Notebook: a nanobody against a phage gp6-like head-tail connector protein

The target is a phage gp6-like head-tail connector protein from Lactobacillaceae, possibly one domain of it.

Target sequence: MAESLITDEMVAEFKAHMHITHSREDPYLRGLLETSAAAVMAITNDKALTDKRVVELVYQRARYAYNDQLEWFDANFQSMLMNLAIENYEGVPDQDNE

Starting nanobody, numbered like the target, sequentially along the chain: QVQLVESGGGLVQAGGSLRLSCAASGFDISIYQGHWYRQAPGKEREWVAAISKSGGEIHYADSVKGRFTISRDNAKNTVYLQMNSLKPEDTAVYYCNVKRNSMTEPPIDYWGQGTQVTVSA

Predicted starting complex, target first:
């Protein structure tokens, strides 16, 4: 029931980052962004896609999926994902805030 | 010698099923994404479905979700599209497309010649 958090503007912005100028696969790109948002938001505990750092991670995950290298995304961005997850939790006394 | 050949198209009544195959020869499909597109008369070609090289990521156009299933068998060098609950609006030429996108090199992209699917009322 909840509608996608991925807007037409986000699809256009992602396409600009990817240098894609045609619209032939826009539904595919939206699908990549939707699955990437679900994954990144679950890991970072973000709820609204308003933090620009979270949005950039969504675009990066979608880029890795588009290039068929998704298995590398977690390895390459693990620290950033975990730092955002810790930041959104707050109150774990023996961890650095990042 | 590098070639994609679609098969499995034909005439079918509404509610029926067809299975399309896209067999690659002259190269190894296992490092390529699989895609299906379709083009109805007088319309622009539209994307239908995608499957990652491992098969772990699958996406569908909303118009076919729940009715079509993309799959692959890398040992047979083949991508498939199972089409169920076919409607007259699914009538189109279906094209197999395999892609190897890259962050560092130009993408590689092969297309088949297409197979006609006609769904009668």
């Amino acid at each position: 029931m909840a509608e996608s958090l991925i807007t037409d503007e986000m699809v256009a912005e992602f396409k600009a980052h990817m240098h894609i100028t045609h619209s032939r696969e826009d539904p595919y790109l939206r699908g990549l962004l939707e699955t990437s948002a679900a994954a990144v938001m679950a890991i970072t505990n973000d709820k609204a896609l308003t933090d620009k750092r979270v949005v950039e991670l969504v675009y990066q995950r979608a880029r890795y999926a588009y290039n068929d290298q998704l298995e590398w995304f977690d390895a390459n961005f693990q620290s950033m994902l975990m730092n955002l997850a810790i930041e959104n939790y707050e109150g774990v006394p023996d961890q650095d805030n990042e | 010698q590098v070639q994609l050949v679609e098969s499995g198209g034909g005439l079918v009544q509404a509610g029926g099923s067809l299975r399309l195959s896209c067999a690659a020869s002259g190269f190894d499909i296992s490092i390529y994404q699989g895609h299906w597109y379709r083009q109805a008369p007088g319309k622009e070609r539209e994307w239908v479905a995608a499957i990652s090289k491992s098969g772990g990521e699958i996406h569908y156009a909303d118009s076919v979700k729940g009715r079509f299933t993309i799959s692959r068998d890398n040992a047979k060098n083949t991508v498939y599209l199972q089409m169920n609950s076919l409607k007259p609006e699914d009538t189109a030429v279906y094209y197999c497309n395999v892609k190897r996108n890259s962050m560092t090199e130009p993408p590689i992209d092969y297309w088949g010649q297409g197979t006609q699917v006609t769904v009668s009322a």

Every structure and every binding outcome below was computed, not measured in a laboratory.

1. The variant carried A50L, K53R and H59D, all in CDR2 of the starting design, the first parent sequence. Predicted binding verdict for the three substitutions in the binder: much worsened. In the parent sequence, Ala50 and His59 lay against the target's Tyr28, and His59 also reached Gly31, Leu32 and Thr35. Lys53 held the target's Asp68 by hydrogen bonds from both its backbone and its side chain. The model found no dependable placement for the variant, so its new contacts cannot be read. Asp59 would put a negative charge against a largely uncharged patch, a possible cause, though the three changes were not separated. The parent sequence stayed as it was.

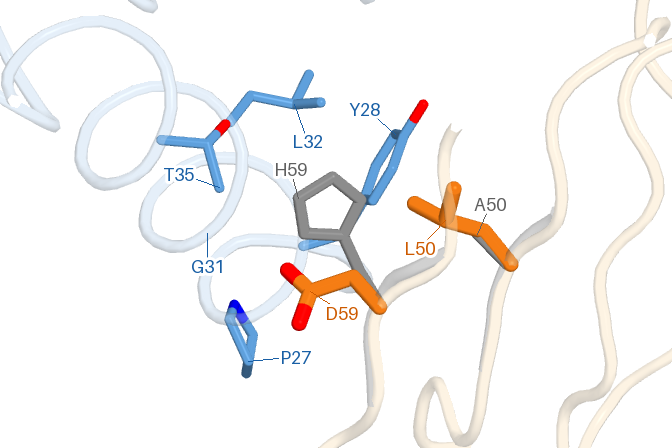
A50L and H59D laid onto the earlier pose, with the old side chains in gray, the new ones in orange and the target's Pro27, Tyr28, Gly31, Leu32 and Thr35 in blue. These views use one predicted model apiece and draw its polar contacts as dashes; a bond that most other predictions lack is treated as absent in the text.

2. The next variant had one substitution, Q33N in CDR1. Looking at Q33N, the predicted binding verdict was strongly unfavorable. Gln33 had made a side-chain hydrogen bond to the backbone of the target's Tyr66 and had rested against Asp68. With Asn33, the predicted docking was no longer reliable. Asparagine carries the same amide group on a shorter side chain, so it may not have reached as far. Gln33 was kept.

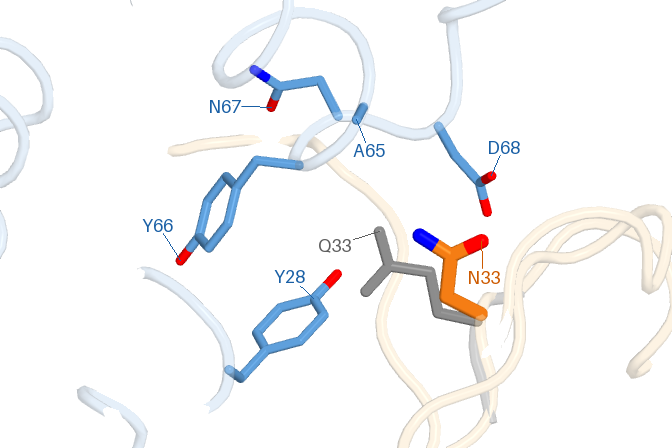
Q33N laid onto the earlier pose, near the target's Tyr28, Ala65, Tyr66, Asn67 and Asp68.

3. N101G, in CDR3, was made alone. Following N101G, predicted binding to the target was enhanced, and Gly101 entered the parent sequence. Asn101 had bonded through its side chain to the backbone of the target's Tyr66 and had touched Tyr66 and Asn67. Gly101 only grazed Asn67 and Gln69, and the neighboring Ser102 lost its backbone hydrogen bond to Asn67. The contacts at position 101 therefore do not explain the gain. It may have come from new hydrogen bonds elsewhere: binder Gln33 to the backbone of Ala65, binder Tyr37 to Glu25, and binder Trp47 to Arg24, backbone to backbone.

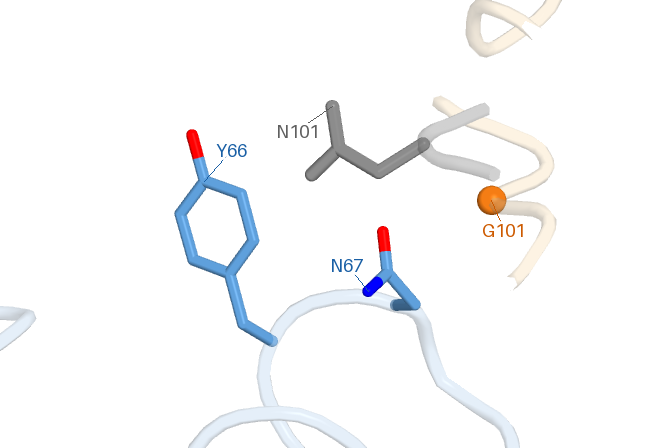
N101G beside the target's Tyr66 and Asn67.

4. H59Q, in CDR2, was also a single substitution. The H59Q mutation was predicted to spare affinity for the target, ranking about level with the parent sequence. His59 had touched the target's Tyr28, Gly31, Leu32 and Thr35. Gln59 kept the first three, lost Thr35, and added a side-chain hydrogen bond to the backbone of Gly31. The lost contact and the new bond may roughly have offset each other. With no advantage shown, His59 remained.

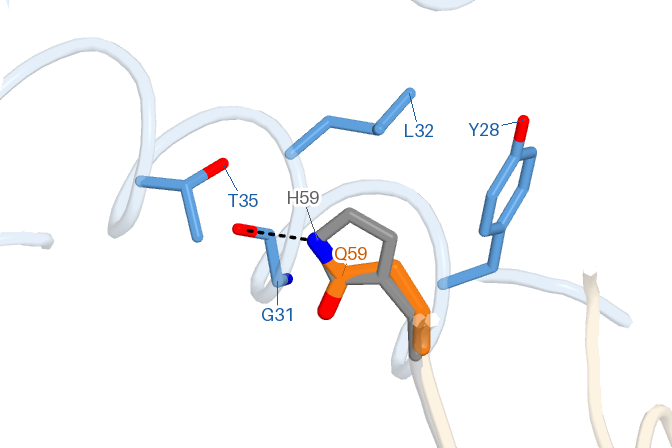
H59Q beside the target's Tyr28, Gly31, Leu32 and Thr35.

5. This variant combined Y32F in CDR1, H59Y in CDR2 and K99R in CDR3. Predicted binding verdict for the trio in the binder: improved, and all three were carried forward. Position 32 met the target's Asp68 only lightly before and after. Tyr59 covered Tyr28, Gly31 and Leu32, giving up His59's contact with Thr35. The clearest change was at position 99, where Lys99 had made only slight contact with the target's Glu25 and Arg99 formed a salt bridge with it. That pairing of opposite charges probably helped, but the three substitutions were never tested apart.

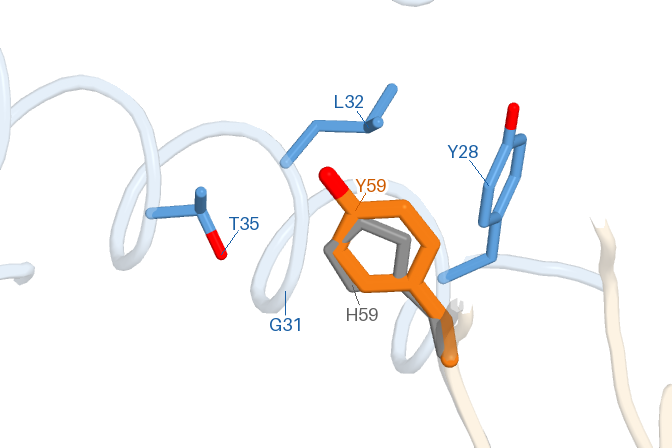
H59Y beside the target's Tyr28, Gly31, Leu32 and Thr35.

6. E57G, in CDR2, was tested alone. Looking at E57G, the predicted binding verdict was strongly unfavorable. Glu57 had formed a salt bridge with the target's Arg61 and had rested against Leu70. Gly57 kept no lasting contact with the target. Glycine has neither a charge nor a side chain to replace those interactions, which likely accounts for much of the loss. Glu57 was retained.

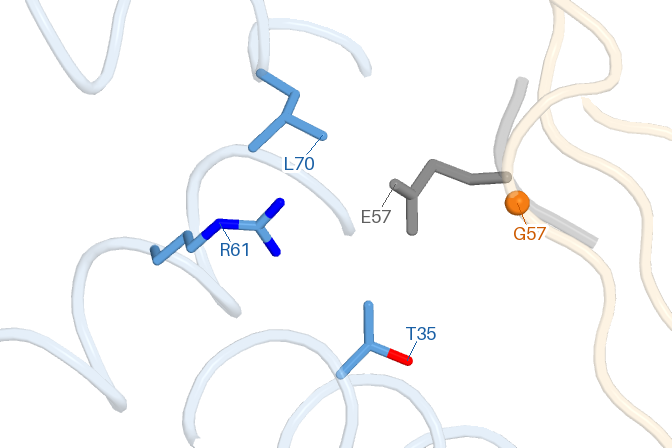
E57G near the target's Thr35, Arg61 and Leu70.

7. F32V in CDR1, Y59N in CDR2 and G101Y in CDR3 were made together. Following these substitutions, predicted binding to the target was greatly reduced. In the parent sequence, Phe32 and Gly101 made only marginal contact, the first with Asp68 and the second with Asn67 and Gln69. Tyr59 was the substantial contributor, covering the target's Tyr28, Gly31 and Leu32. The variant's position on the target could not be predicted with confidence. Asparagine is much smaller than tyrosine and would probably cover less of that patch, but the share of each change is unknown. None was kept.

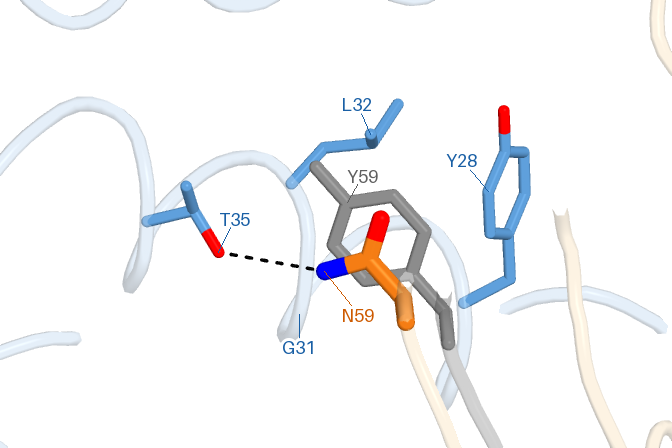
Y59N near the target's Tyr28, Gly31, Leu32 and Thr35.

8. K53S in CDR2 was paired with G101R in CDR3. The K53S and G101R pair was predicted to boost affinity for the target, and both substitutions joined the parent sequence. Lys53 had bonded to Asp68 through its backbone and side chain and had formed a salt bridge with the target's Glu71. Ser53 gave up the salt bridge but kept the backbone bond, and its side chain bonded to Asp68 as well. Arg101 lay against Tyr66 and Asn67, where Gly101 had offered little, while binder Met103 lost its contact with Gln69. The longer arginine may have supplied useful contact, though the pair was not separated.

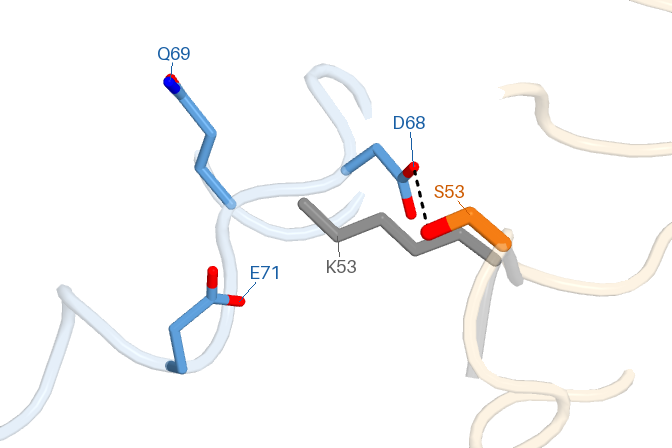
K53S near the target's Asp68, Gln69 and Glu71.

9. S53G and Y59D in CDR2 were combined with R101E in CDR3. Predicted binding verdict for the three in the binder: much worsened. The parent sequence had Ser53 bonded to the target's Asp68, Tyr59 against Tyr28, Gly31 and Leu32, and Arg101 against Tyr66 and Asn67. The model gave no trustworthy arrangement for the variant. Asp59 would again place a negative charge on a mostly uncharged patch, which may have hurt, but the other two changes could also have contributed. The parent sequence was unchanged.

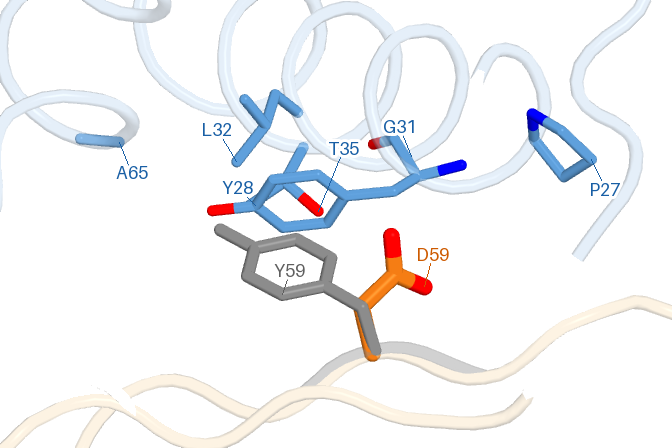
Y59D laid onto the earlier pose, near the target's Pro27, Tyr28, Gly31, Leu32, Thr35 and Ala65.

10. S53R in CDR2 was made with R99Y and S102E in CDR3. Looking at S53R, R99Y and S102E, the predicted binding verdict was strongly unfavorable. Ser53 had bonded to Asp68 and Arg99 had held Glu25 in a salt bridge, while Ser102 had only brushed the target's Asn67 and Gln69. How the variant would sit was left unresolved. Tyr99, being uncharged, could not have replaced the salt bridge, a likely part of the loss. All three substitutions were dropped.

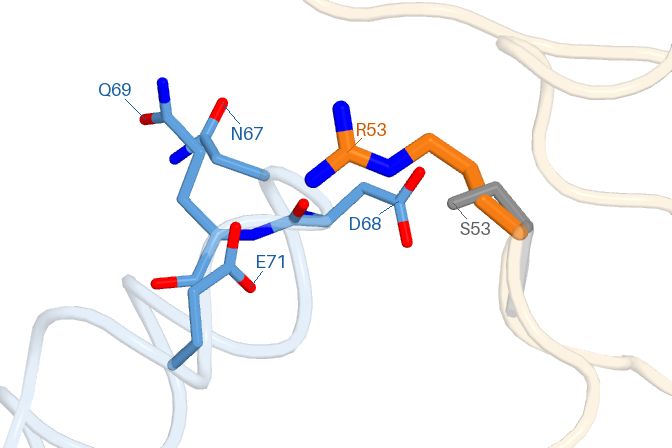
S53R laid onto the earlier pose, near the target's Asn67, Asp68, Gln69 and Glu71.

11. S53P and Y59F, both in CDR2, formed the next variant. Following S53P and Y59F, predicted binding to the target was reduced, and neither was kept. Pro53 still touched Asp68 but lost both of Ser53's hydrogen bonds to it. Phe59 kept the contacts with Tyr28, Gly31 and Leu32. Elsewhere, binder Gln33 exchanged its bond to the backbone of Ala65 for one to Asp68, Met103 gained contact with Gln69, and Glu57 lost Leu70. Proline lacks serine's hydroxyl and the usual backbone hydrogen, so the lost bonds at position 53 are a plausible cause.

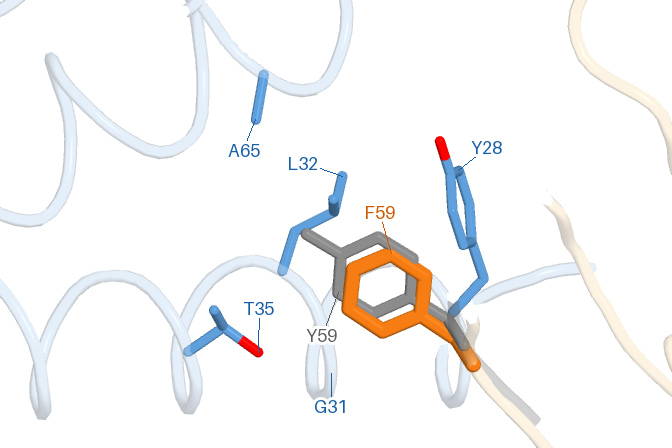
Y59F near the target's Tyr28, Gly31, Leu32, Thr35 and Ala65.

12. E57Q and Y59V, again in CDR2, were made together. The E57Q and Y59V pair was predicted to compromise affinity for the target severely. Yet Gln57 kept Glu57's contact with Leu70 and added a hydrogen bond to Thr35, and Val59 touched Tyr28, Gly31, Leu32 and Thr35. Contacts at the edited positions do not explain the drop. Elsewhere, binder Trp47 lost contact with Glu25, and binder Asp62 came close to the target's Glu34. Repulsion between those two negative charges may have contributed. Glu57 and Tyr59 stayed.

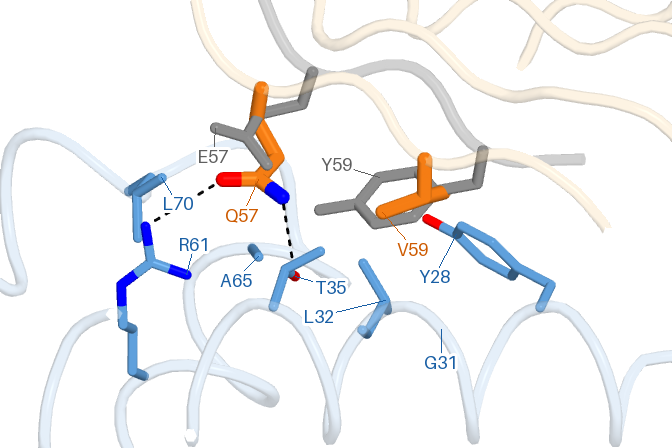
E57Q and Y59V near the target's Tyr28, Gly31, Leu32, Thr35, Arg61, Ala65 and Leu70.

13. S53G in CDR2 was combined with R101Y in CDR3. Predicted binding verdict for the pair in the binder: much worsened. Ser53 had bonded to Asp68 through backbone and side chain, and Arg101 had lain against Tyr66 and Asn67. No settled pose emerged for the variant. Glycine cannot make a side-chain hydrogen bond to Asp68, which may be part of the reason, but the effect of Tyr101 was not isolated. The parent sequence was retained.

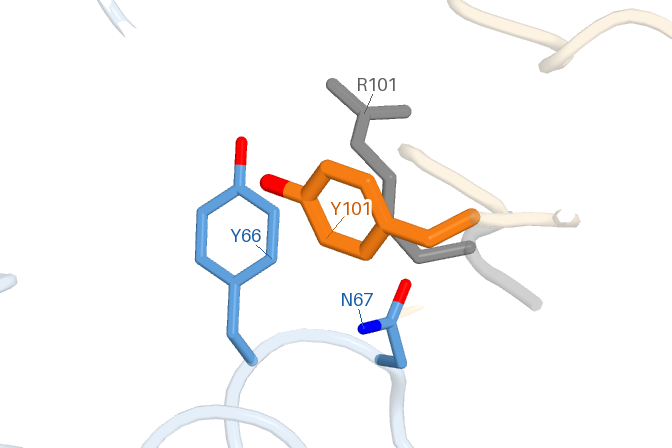
R101Y laid onto the earlier pose, near the target's Tyr66 and Asn67.

14. R99P and S102G were both in CDR3. Looking at R99P and S102G, the predicted binding verdict was strongly unfavorable. Arg99 had formed the salt bridge with Glu25, and Ser102 had made slight contact with Asn67 and Gln69. The variant's docking was too uncertain to interpret. Proline has no charge to offer Glu25, so losing that salt bridge probably mattered. Neither substitution was kept.

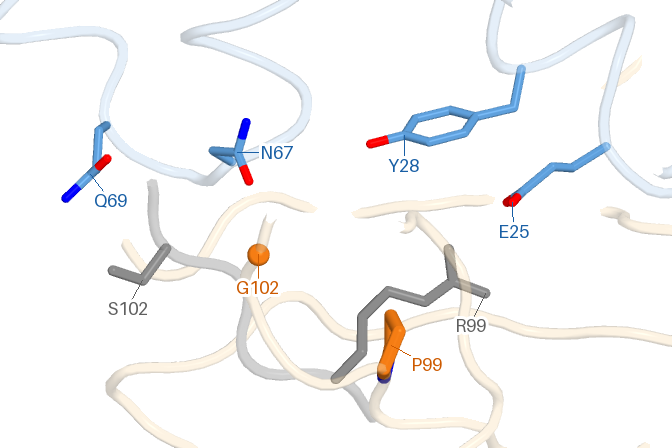
R99P and S102G laid onto the earlier pose, near the target's Glu25, Tyr28, Asn67 and Gln69.

15. S53P and Y59F returned, now with R101S in CDR3. Following all three, predicted binding to the target was greatly reduced, a larger fall than S53P and Y59F had shown without R101S. Arg101 had rested against Tyr66 and Asn67. The complex could not be modelled with confidence, so contacts for Ser101 are unknown. Serine is far shorter than arginine, and lost reach may explain the additional drop. Arg101 was kept, as were Ser53 and Tyr59.

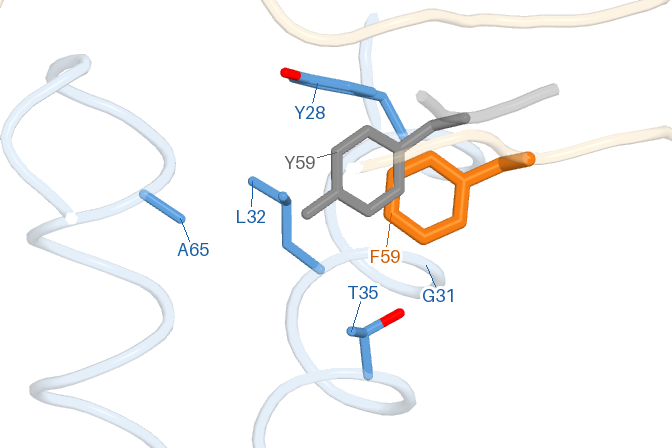
Y59F near the target's Tyr28, Gly31, Leu32, Thr35 and Ala65.

16. S52R and E57Y were made in CDR2. The S52R and E57Y pair was predicted to compromise affinity for the target severely. Ser52 had made only a faint contact with Asp68, while Glu57 had rested against Leu70. The prediction did not commit to a binding position. Arginine is much bulkier than serine, so crowding at position 52 is possible, but nothing here separates it from the change at position 57. Both original residues remained.

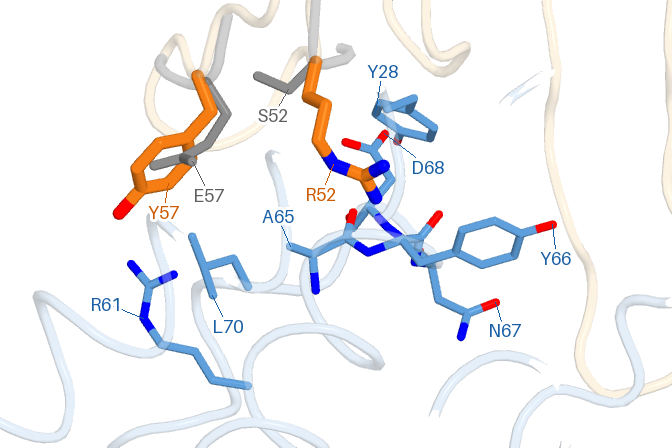
S52R and E57Y laid onto the earlier pose, near the target's Tyr28, Arg61, Ala65, Tyr66, Asn67, Asp68 and Leu70.

17. R99Q, in CDR3, was tested alone. Predicted binding verdict for R99Q in the binder: worsened. Gln99 made no stable contact with the target, whereas Arg99 had held Glu25 in a salt bridge. Binder Tyr37 and Trp47 also lost their contacts with Glu25, although Arg101 gained a hydrogen bond to Tyr66. Glutamine is uncharged and cannot form the salt bridge, the likeliest reason for the decline. Arg99 stayed.

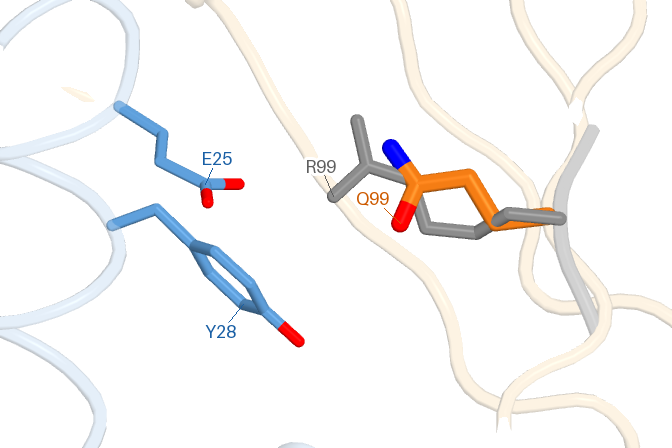
R99Q near the target's Glu25 and Tyr28.

The best design overall was the parent sequence established by K53S and G101R. Relative to the start it carried Y32F, K53S, H59Y, K99R and N101R, and it was predicted to bind far better.

Final nanobody: QVQLVESGGGLVQAGGSLRLSCAASGFDISIFQGHWYRQAPGKEREWVAAISSSGGEIYYADSVKGRFTISRDNAKNTVYLQMNSLKPEDTAVYYCNVRRRSMTEPPIDYWGQGTQVTVSA

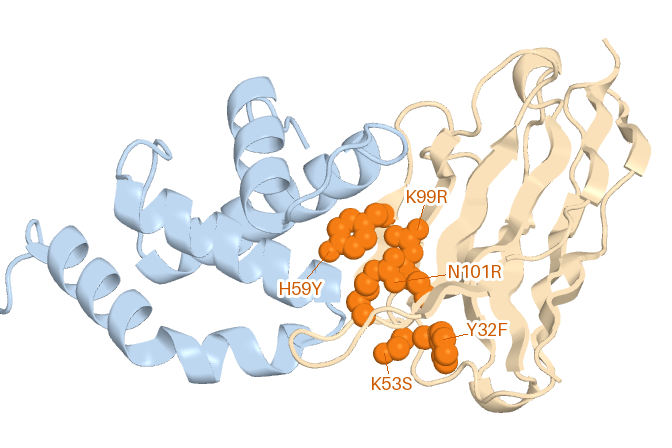
The whole final complex, with the target in pale blue, the binder in pale orange and the side chains that differ from the start as orange spheres.

What this target wants from a binder, as far as these predictions go, begins with Glu25. They favor a positive charge at binder position 99, with arginine giving the salt bridge; glutamine alone weakened predicted binding, and tyrosine and proline failed in combinations.

At position 59, facing Tyr28, Gly31 and Leu32, they favor a broad side chain. Tyrosine sits in the best design, and histidine and glutamine ranked about equally in an earlier one. Aspartate, asparagine and valine are best avoided, though each was tested only alongside other changes. Phenylalanine remains unresolved for the same reason.

Near Asp68, position 53 suits a small residue that bonds through both backbone and side chain, as serine does. Proline lost those bonds, and glycine and arginine appeared only in variants that fared badly. Position 33 favors glutamine, whose reach to the target's backbone the shorter asparagine did not replace.

Position 57 favors glutamate, near Leu70 and sometimes Arg61. Glycine alone was strongly unfavorable, and glutamine and tyrosine did poorly in pairs. At position 101, glycine improved on asparagine, and arginine, introduced with K53S, went into the best design. Glutamate, tyrosine and serine there accompanied large losses, but never alone.

The final model also places His35, Trp47, Ala50 and Met103 against the target. Of these only Ala50 was changed, and only in company, so the predictions favor leaving all four in place without showing what else they might tolerate.